Side-chain replacements in a minibinder directed at GreAB

The target is the transcription elongation factor GreAB from Myxococcota, or possibly one domain of it. Its sequence is: MTQAKLDKEALKQALVGLLSAERDTVREAQRATSEGVTHEDNRQESDKDMRSTEASYLARGQAARAQALEEDVNKVRAMALRKFREDSPIGISAVVELVVDGAQERLVWLAPAGGGSELEQAGQLIHVVTPPSPLGRLLLGAHVGDLFDLETPGKSEEIEIRAVQ

The site is a set of strands and adjoining loops, rich in acidic side chains and including a small hydrophobic patch. The binder is an 85-residue minibinder with the starting sequence: SKYDEDPYTPEETAELYAKGGDPSKELRKKLAGTDDIAEKRRLVEAVAAEHGLDLEAFKGFVRTRLYKMFRRRRAALETVDEMMA

Modelled complex:
């Protein structure tokens, strides 16, 4: 079964939006944590010092996570969108139709960041997959018609590549 | 050619193992454990027997899947042809 042609620019903007929203949520949480630390006027030698130190560590971790999400947003925003033919190797920006265990259809998008995200377009659910992931490693450089086994904890799936766009 | 001598049509082969061919995945795991062609042939026969499958139909089904897996690896395709002989 051939899937409808997807609008990759719209998919890109949706993924940018998803990652940006997650980044903003983390930034808001980080700001709230930092305000709690800054609002403590009296630094004591006891339990209050330990609580301020823990909050400062949390805020730095949140800032680092927000920065990583910002980098992910930039990678997705900068991704070149390519068209793929059946005789071309699969690469970044490919939308790939898979058949799992001979029956179950799955639509994946090979993107530089946002792995694990799910997008929807034209009633189709699209799973974002990155090159370092188990499935991404198998897809990168593969061709339509290839078959392989994907091994994950407690599961072994037969994957056939049916189509690419 | 050997490809044309498959005793089952593609449809019959697909019907026989339509739900992902669990014996075929089992065989593929065992084949990875050896480079010896004689042992590979024994494994094909053993898995077919263990699951009560017609050997020639099972060979056709497995060969089709291995061809899809190895379509760009000529030496591997030669090994498939040898183990299914």
């Amino acid at each position: 079964m051939t899937q409808a042609k997807l609008d990759k620019e719209a998919l890109k903007q949706a993924l940018v939006g998803l990652l940006s929203a997650e980044r903003d949520t983390v930034r808001e949480a980080q700001r709230a944590t930092s305000e709690g630390v800054t609002h403590e006027d009296n630094r004591q030698e006891s339990d209050k010092d330990m609580r301020s130190t823990e909050a400062s560590y949390l805020a730095r971790g949140q800032a680092a996570r927000a920065q990583a999400l910002e980098e992910d947003v930039n990678k997705v925003r900068a991704m070149a969108l390519r068209k793929f033919r059946e005789d071309s190797p699969i690469g970044i920006s490919a939308v790939v139709e898979l058949v799992v265990d001979g029956a179950q259809e799955r639509l994946v998008w090979l993107a530089p960041a946002g792995g694990g995200s799910e997008l929807e377009q034209a009633g189709q659910l699209i799973h974002v997959v990155t090159p370092p992931s188990p499935l991404g490693r198998l897809l990168l450089g593969a061709h339509v018609g290839d078959l392989f086994d994907l091994e994950t904890p407690g599961k072994s799936e037969e994957i056939e590549i049916r189509a690419v766009q | 050619s050997k490809y044309d001598e498959d005793p089952y049509t593609p449809e019959e082969t697909a019907e026989l193992y339509a739900k992902g061919g669990d014996p075929s995945k089992e065989l593929r795991k065992k084949l990875a454990g050896t480079d010896d062609i004689a042992e590979k042939r024994r494994l094909v026969e053993a898995v077919a027997a263990e699951h009560g499958l017609d050997l020639e139909a099972f060979k056709g089904f497995v060969r089709t899947r291995l061809y899809k897996m190895f379509r760009r690896r000529r030496a591997a395709l030669e090994t498939v042809d040898e183990m299914m002989a």

All structures and outcomes described here are computed from models of the interface, not measured.

In the starting design, the binder's first helix places Lys25 against target Asp101 and the backbone of Ser156, and Arg28 against target Asp149 and Glu158. On its third helix, Arg65 and Lys68 form salt bridges with target Glu158 and Glu160 respectively, while Met69 rests on target Leu147 and Phe148. In the following loop, Arg71 meets target Gly145 and Asp146, and Arg72 meets target His143. Each mutant is made from the running best, initially this design.

Against the target, the G20A mutant is predicted to perform on par with the running best. Position 20 lies in the binder's first helix, where neither glycine nor alanine makes lasting contact with the target. Alanine generally suits a helix better, but no benefit shows here, and the replacement is not kept.

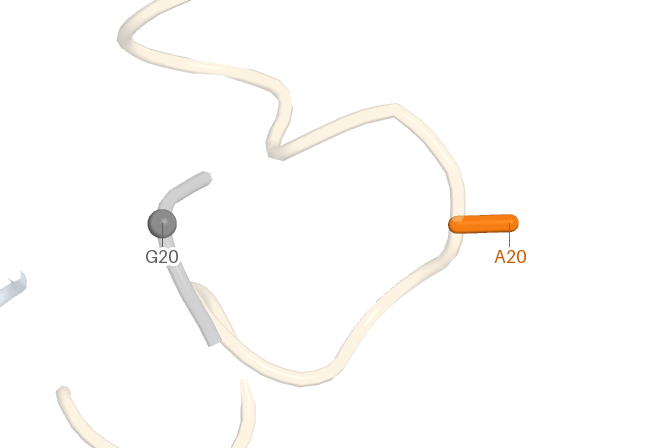
G20A is shown with the old binder laid onto the new pose, the old residue in gray and the new in orange; target residues, otherwise blue, are too distant to be drawn. In every panel, a dashed line is a polar contact in that particular model; the text counts only contacts that most of the models share.

The predicted effect of M69H on binding is strongly detrimental. Binder Met69 lies against target Leu147 and Phe148, whereas the histidine mutant cannot be placed reliably on the target. A flexible, nonpolar side chain probably fits this hydrophobic patch in a way that a rigid, polar ring cannot. Met69 stays.

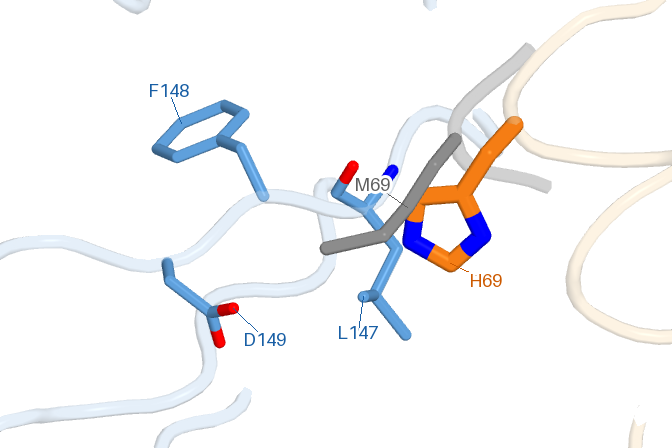
M69H is shown laid onto the earlier design's pose, beside target Leu147, Phe148 and Asp149.

Carrying R72N, the design is predicted to be a stronger binder than the running best. Arg72, in the binder's loop, hydrogen-bonds to and leans on target His143, while the shorter asparagine makes no persistent contact. Elsewhere, binder Arg65 gains a salt bridge with target Glu160, although binder Asp6 also comes near that like-charged residue. The new bridge may outweigh both the repulsion and the lost histidine contact. This mutant becomes the running best.

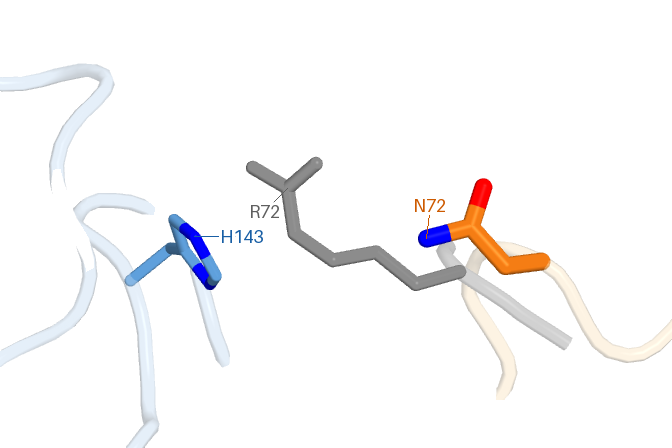
R72N is shown with target His143.

If K19E+N72R is made, the binder is expected to bind the target worse. Position 19, in the first helix, stays clear of the target as either lysine or glutamate. The restored Arg72 touches target His143 and pairs with Asp146, but binder Arg65 loses its bridge to target Glu160, and binder Tyr17 no longer rests on target Glu158. One repulsion also replaces another, as binder Asp6 leaves target Glu160 and binder Asp22 approaches target Glu158. These shifts may explain the decline, though the share due to K19E is not isolated. Neither replacement is kept.

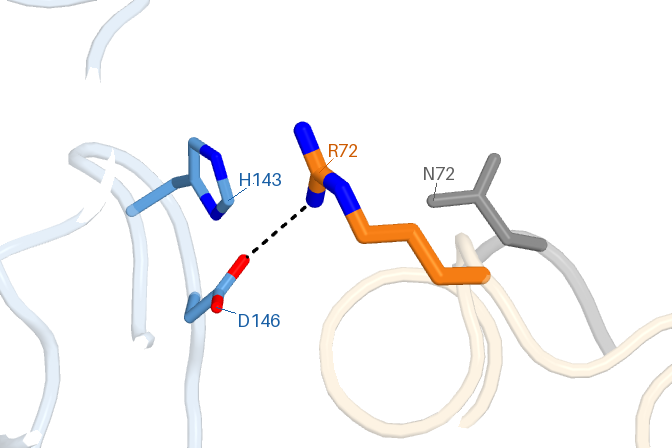
N72R is shown with target His143 and Asp146.

The R28M mutant binds the target far worse, according to the prediction. Binder Arg28 forms salt bridges with target Asp149 and Glu158, and with methionine in its place no dependable pose emerges. Methionine keeps much of the length but none of the charge, which suggests that reach alone is not enough between these carboxylates. Arg28 is retained.

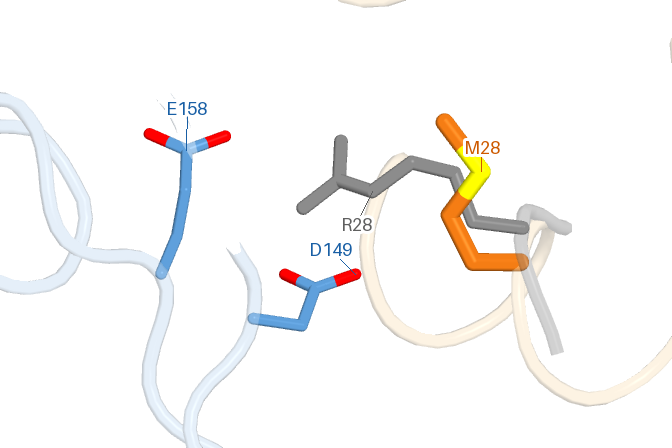
R28M is shown laid onto the earlier design's pose, beside target Asp149 and Glu158.

In models of the complex, the G20F mutant binds more favorably than the running best. Like the glycine it replaces, binder Phe20 has no stable contact with the target, so the contacts do not explain the gain. Since alanine makes no difference here, the larger ring may act within the binder, but that is conjecture. The running best now carries G20F+R72N.

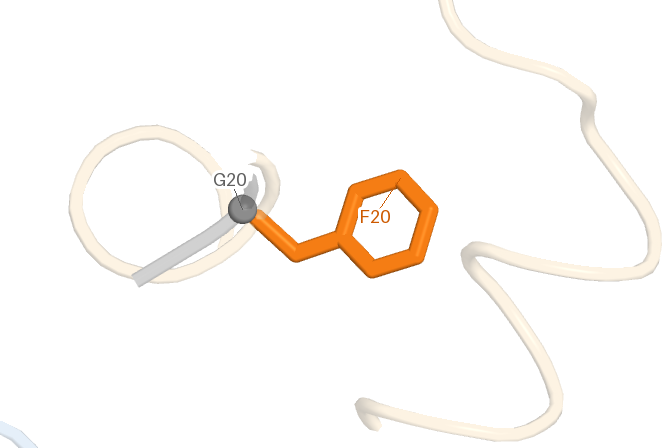
G20F is shown with no target residue near enough to be drawn.

Against the target, the R28Q mutant is predicted to perform far worse than the running best. Glutamine only grazes target Asp149 and Glu158, where arginine forms salt bridges, and binder Met69 also loses its contact with target Phe148. A shorter, neutral amide apparently cannot substitute for the charged group, and the disturbance seems to reach the hydrophobic patch. The replacement is dropped.

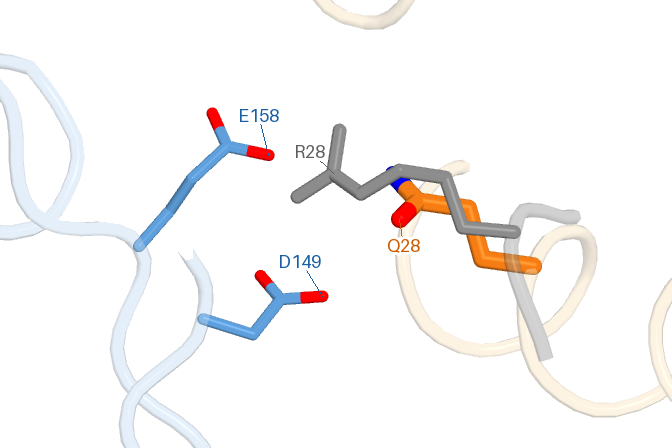
R28Q is shown with target Asp149 and Glu158.

The computed effect of Y17A+R28I on binding is severely detrimental. In the running best, Tyr17 of the first helix hydrogen-bonds to target Asp101 and lies against Asp101, Gly102 and Glu158. The mutant lacks both this ring and the charge of Arg28, and its position on the target is uncertain. The other results at position 28 make the lost arginine a plausible cause, but the two replacements are not separated, and neither is kept.

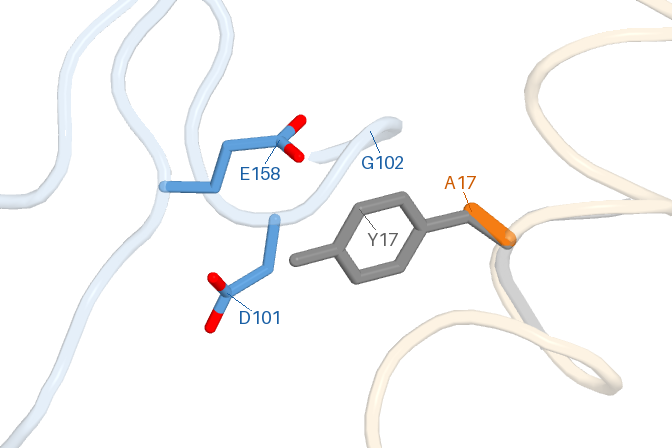
Y17A is shown laid onto the earlier design's pose, beside target Asp101, Gly102 and Glu158.

Carrying P10R, the design is predicted to bind no differently from the running best. Pro10, in the binder's first helix, does not engage the target, whereas arginine reaches target Arg162 and lies against it. This adds contact but brings positive charges together, and the two effects may cancel. Pro10 stays.

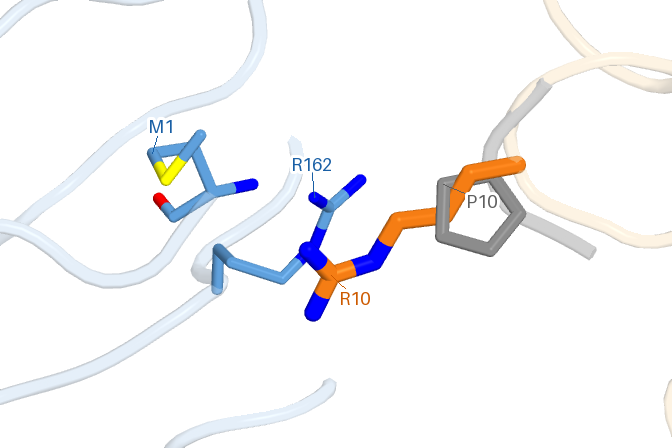
P10R is shown with target Met1 and Arg162.

If Y17V is made, the binder is expected to bind the target about equally well. Valine still sits against target Asp101 and Gly102, but gives up the tyrosine's hydrogen bond and its contact with Glu158. Binder Arg65 also loses its bridge to target Glu160. These losses carry no evident net cost, suggesting that position 17 does not require an aromatic ring. The running best is unchanged.

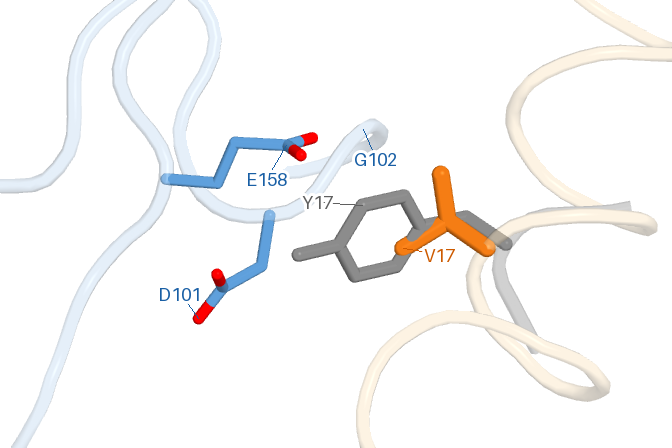
Y17V is shown with target Asp101, Gly102 and Glu158.

The A14S mutant binds the target about equally, as modelled. Ala14, in the binder's first helix, nestles against Ala103 in a target loop, while serine only brushes Gly102 and Ala103. The similar size of the two side chains may be why the added hydroxyl is tolerated. Ala14 is retained.

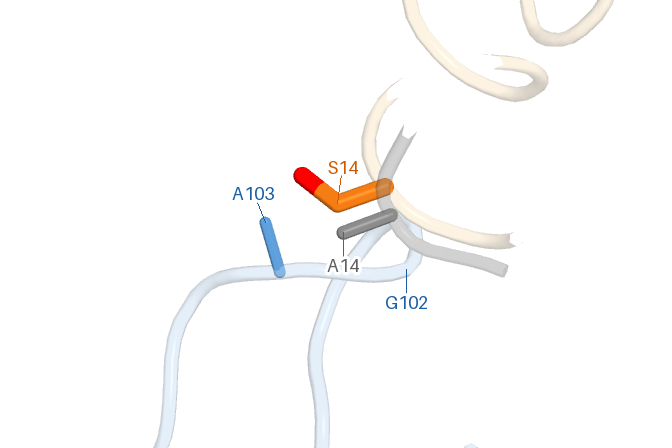
A14S is shown with target Gly102 and Ala103.

In models of the complex, the K29R mutant binds about as favorably as the running best. Lys29, in the first helix, makes only glancing contact with target Glu151 and Ser156, and arginine just skims Ser156. The charge is conserved and neither side chain forms a salt bridge, consistent with a peripheral position. The replacement is not carried forward.

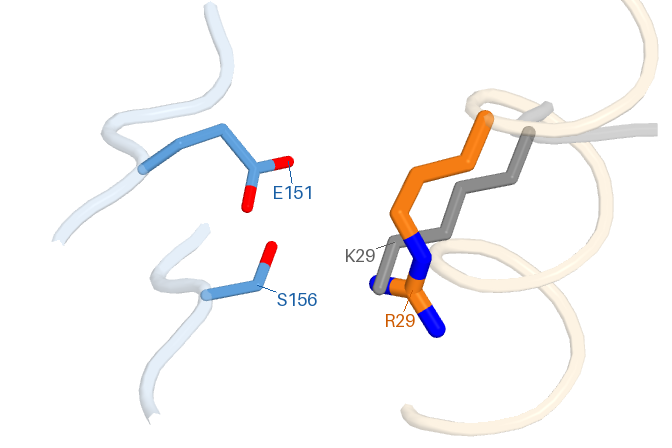
K29R is shown with target Glu151 and Ser156.

Against the target, the Y17S+N72R mutant is predicted to perform better than the running best. Serine keeps only the tyrosine's contact with target Gly102. Arg72, unlike the asparagine, rests on target His143 and forms a salt bridge with Asp146, and neighboring binder Arg71 now also presses against Asp146. Arg72 makes the same contacts in the unfavorable K19E+N72R mutant, but here the bridge from binder Arg65 to target Glu160 survives. The value of Arg72 therefore seems to depend on the rest of the binder, and neither replacement can be credited alone. Both enter the running best.

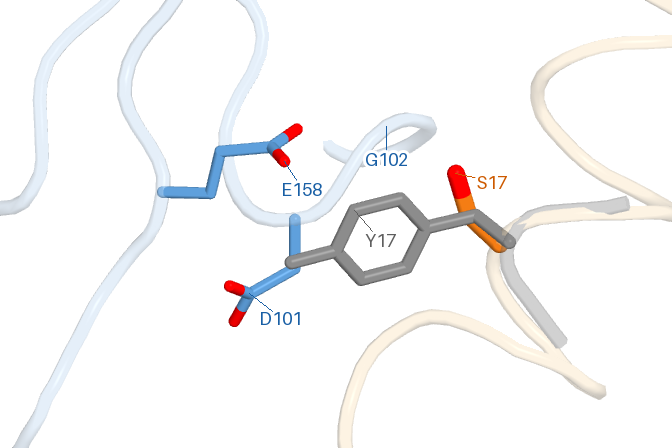
Y17S is shown with target Asp101, Gly102 and Glu158.

The predicted effect of R73N on binding is neutral. Neither arginine nor asparagine at this binder loop position holds a contact with the target, so no salt bridge is sacrificed. Binder Ser17 loses its contact with target Gly102, without apparent cost. Arg73 stays.

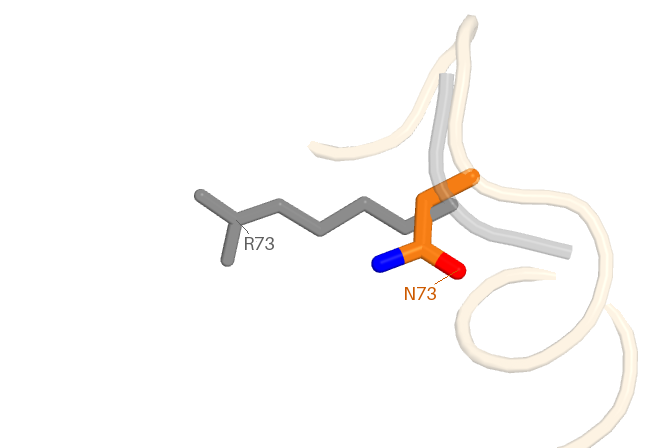
R73N is shown with no target residue near enough to be drawn.

Carrying R28E, the design is predicted to be a far weaker binder than the running best. Glutamate puts a negative charge where arginine pairs with target Asp149 and Glu158, and no reliable bound arrangement is found. Repulsion is likely, although the neutral replacements suggest that losing the arginine is damaging enough. The mutant is discarded.

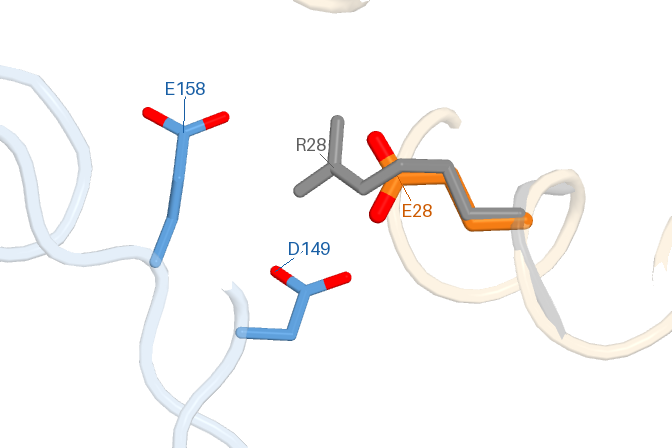
R28E is shown laid onto the earlier design's pose, beside target Asp149 and Glu158.

The best design overall carries Y17S+G20F, with position 72 returned to its original arginine. It is predicted to bind far better than the starting design, and its interface is modelled with confidence. Its sequence is: SKYDEDPYTPEETAELSAKFGDPSKELRKKLAGTDDIAEKRRLVEAVAAEHGLDLEAFKGFVRTRLYKMFRRRRAALETVDEMMA

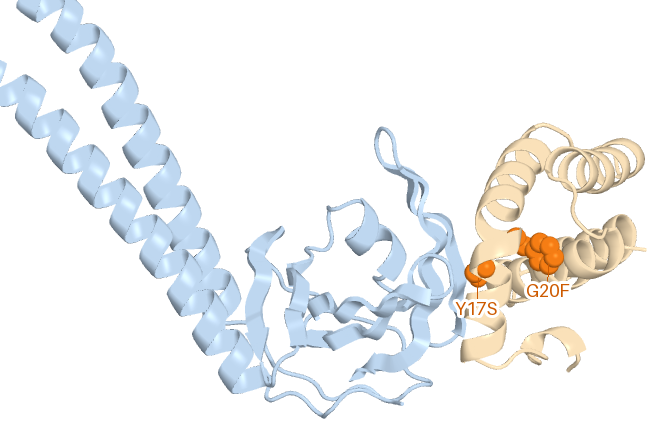
The whole final complex is shown with the target in pale blue, the binder in pale orange and the side chains of Y17S and G20F as orange spheres.

The predictions favor a binder that meets this target's acidic residues with long, positively charged side chains and covers its hydrophobic patch with a nonpolar one. The clearest preferences are for arginine at binder position 28, pairing with target Asp149 and Glu158, and methionine at position 69, against target Leu147 and Phe148, although histidine is the only alternative tried there. Further salt bridges join binder Lys25 to target Asp101, binder Arg65 to target Glu158 and Glu160, binder Lys68 to target Glu160, and binder Arg71 to target Asp146, but no replacement tests these positions.

Around this core, the predictions favor phenylalanine at binder position 20, for reasons the contacts do not reveal, and serine at 17 in combination with arginine at 72. Positions 10, 14, 29 and 73 tolerate the replacements tried without benefiting from them. The changes the models disfavor most are a neutral or acidic side chain at position 28 and a polar ring at position 69.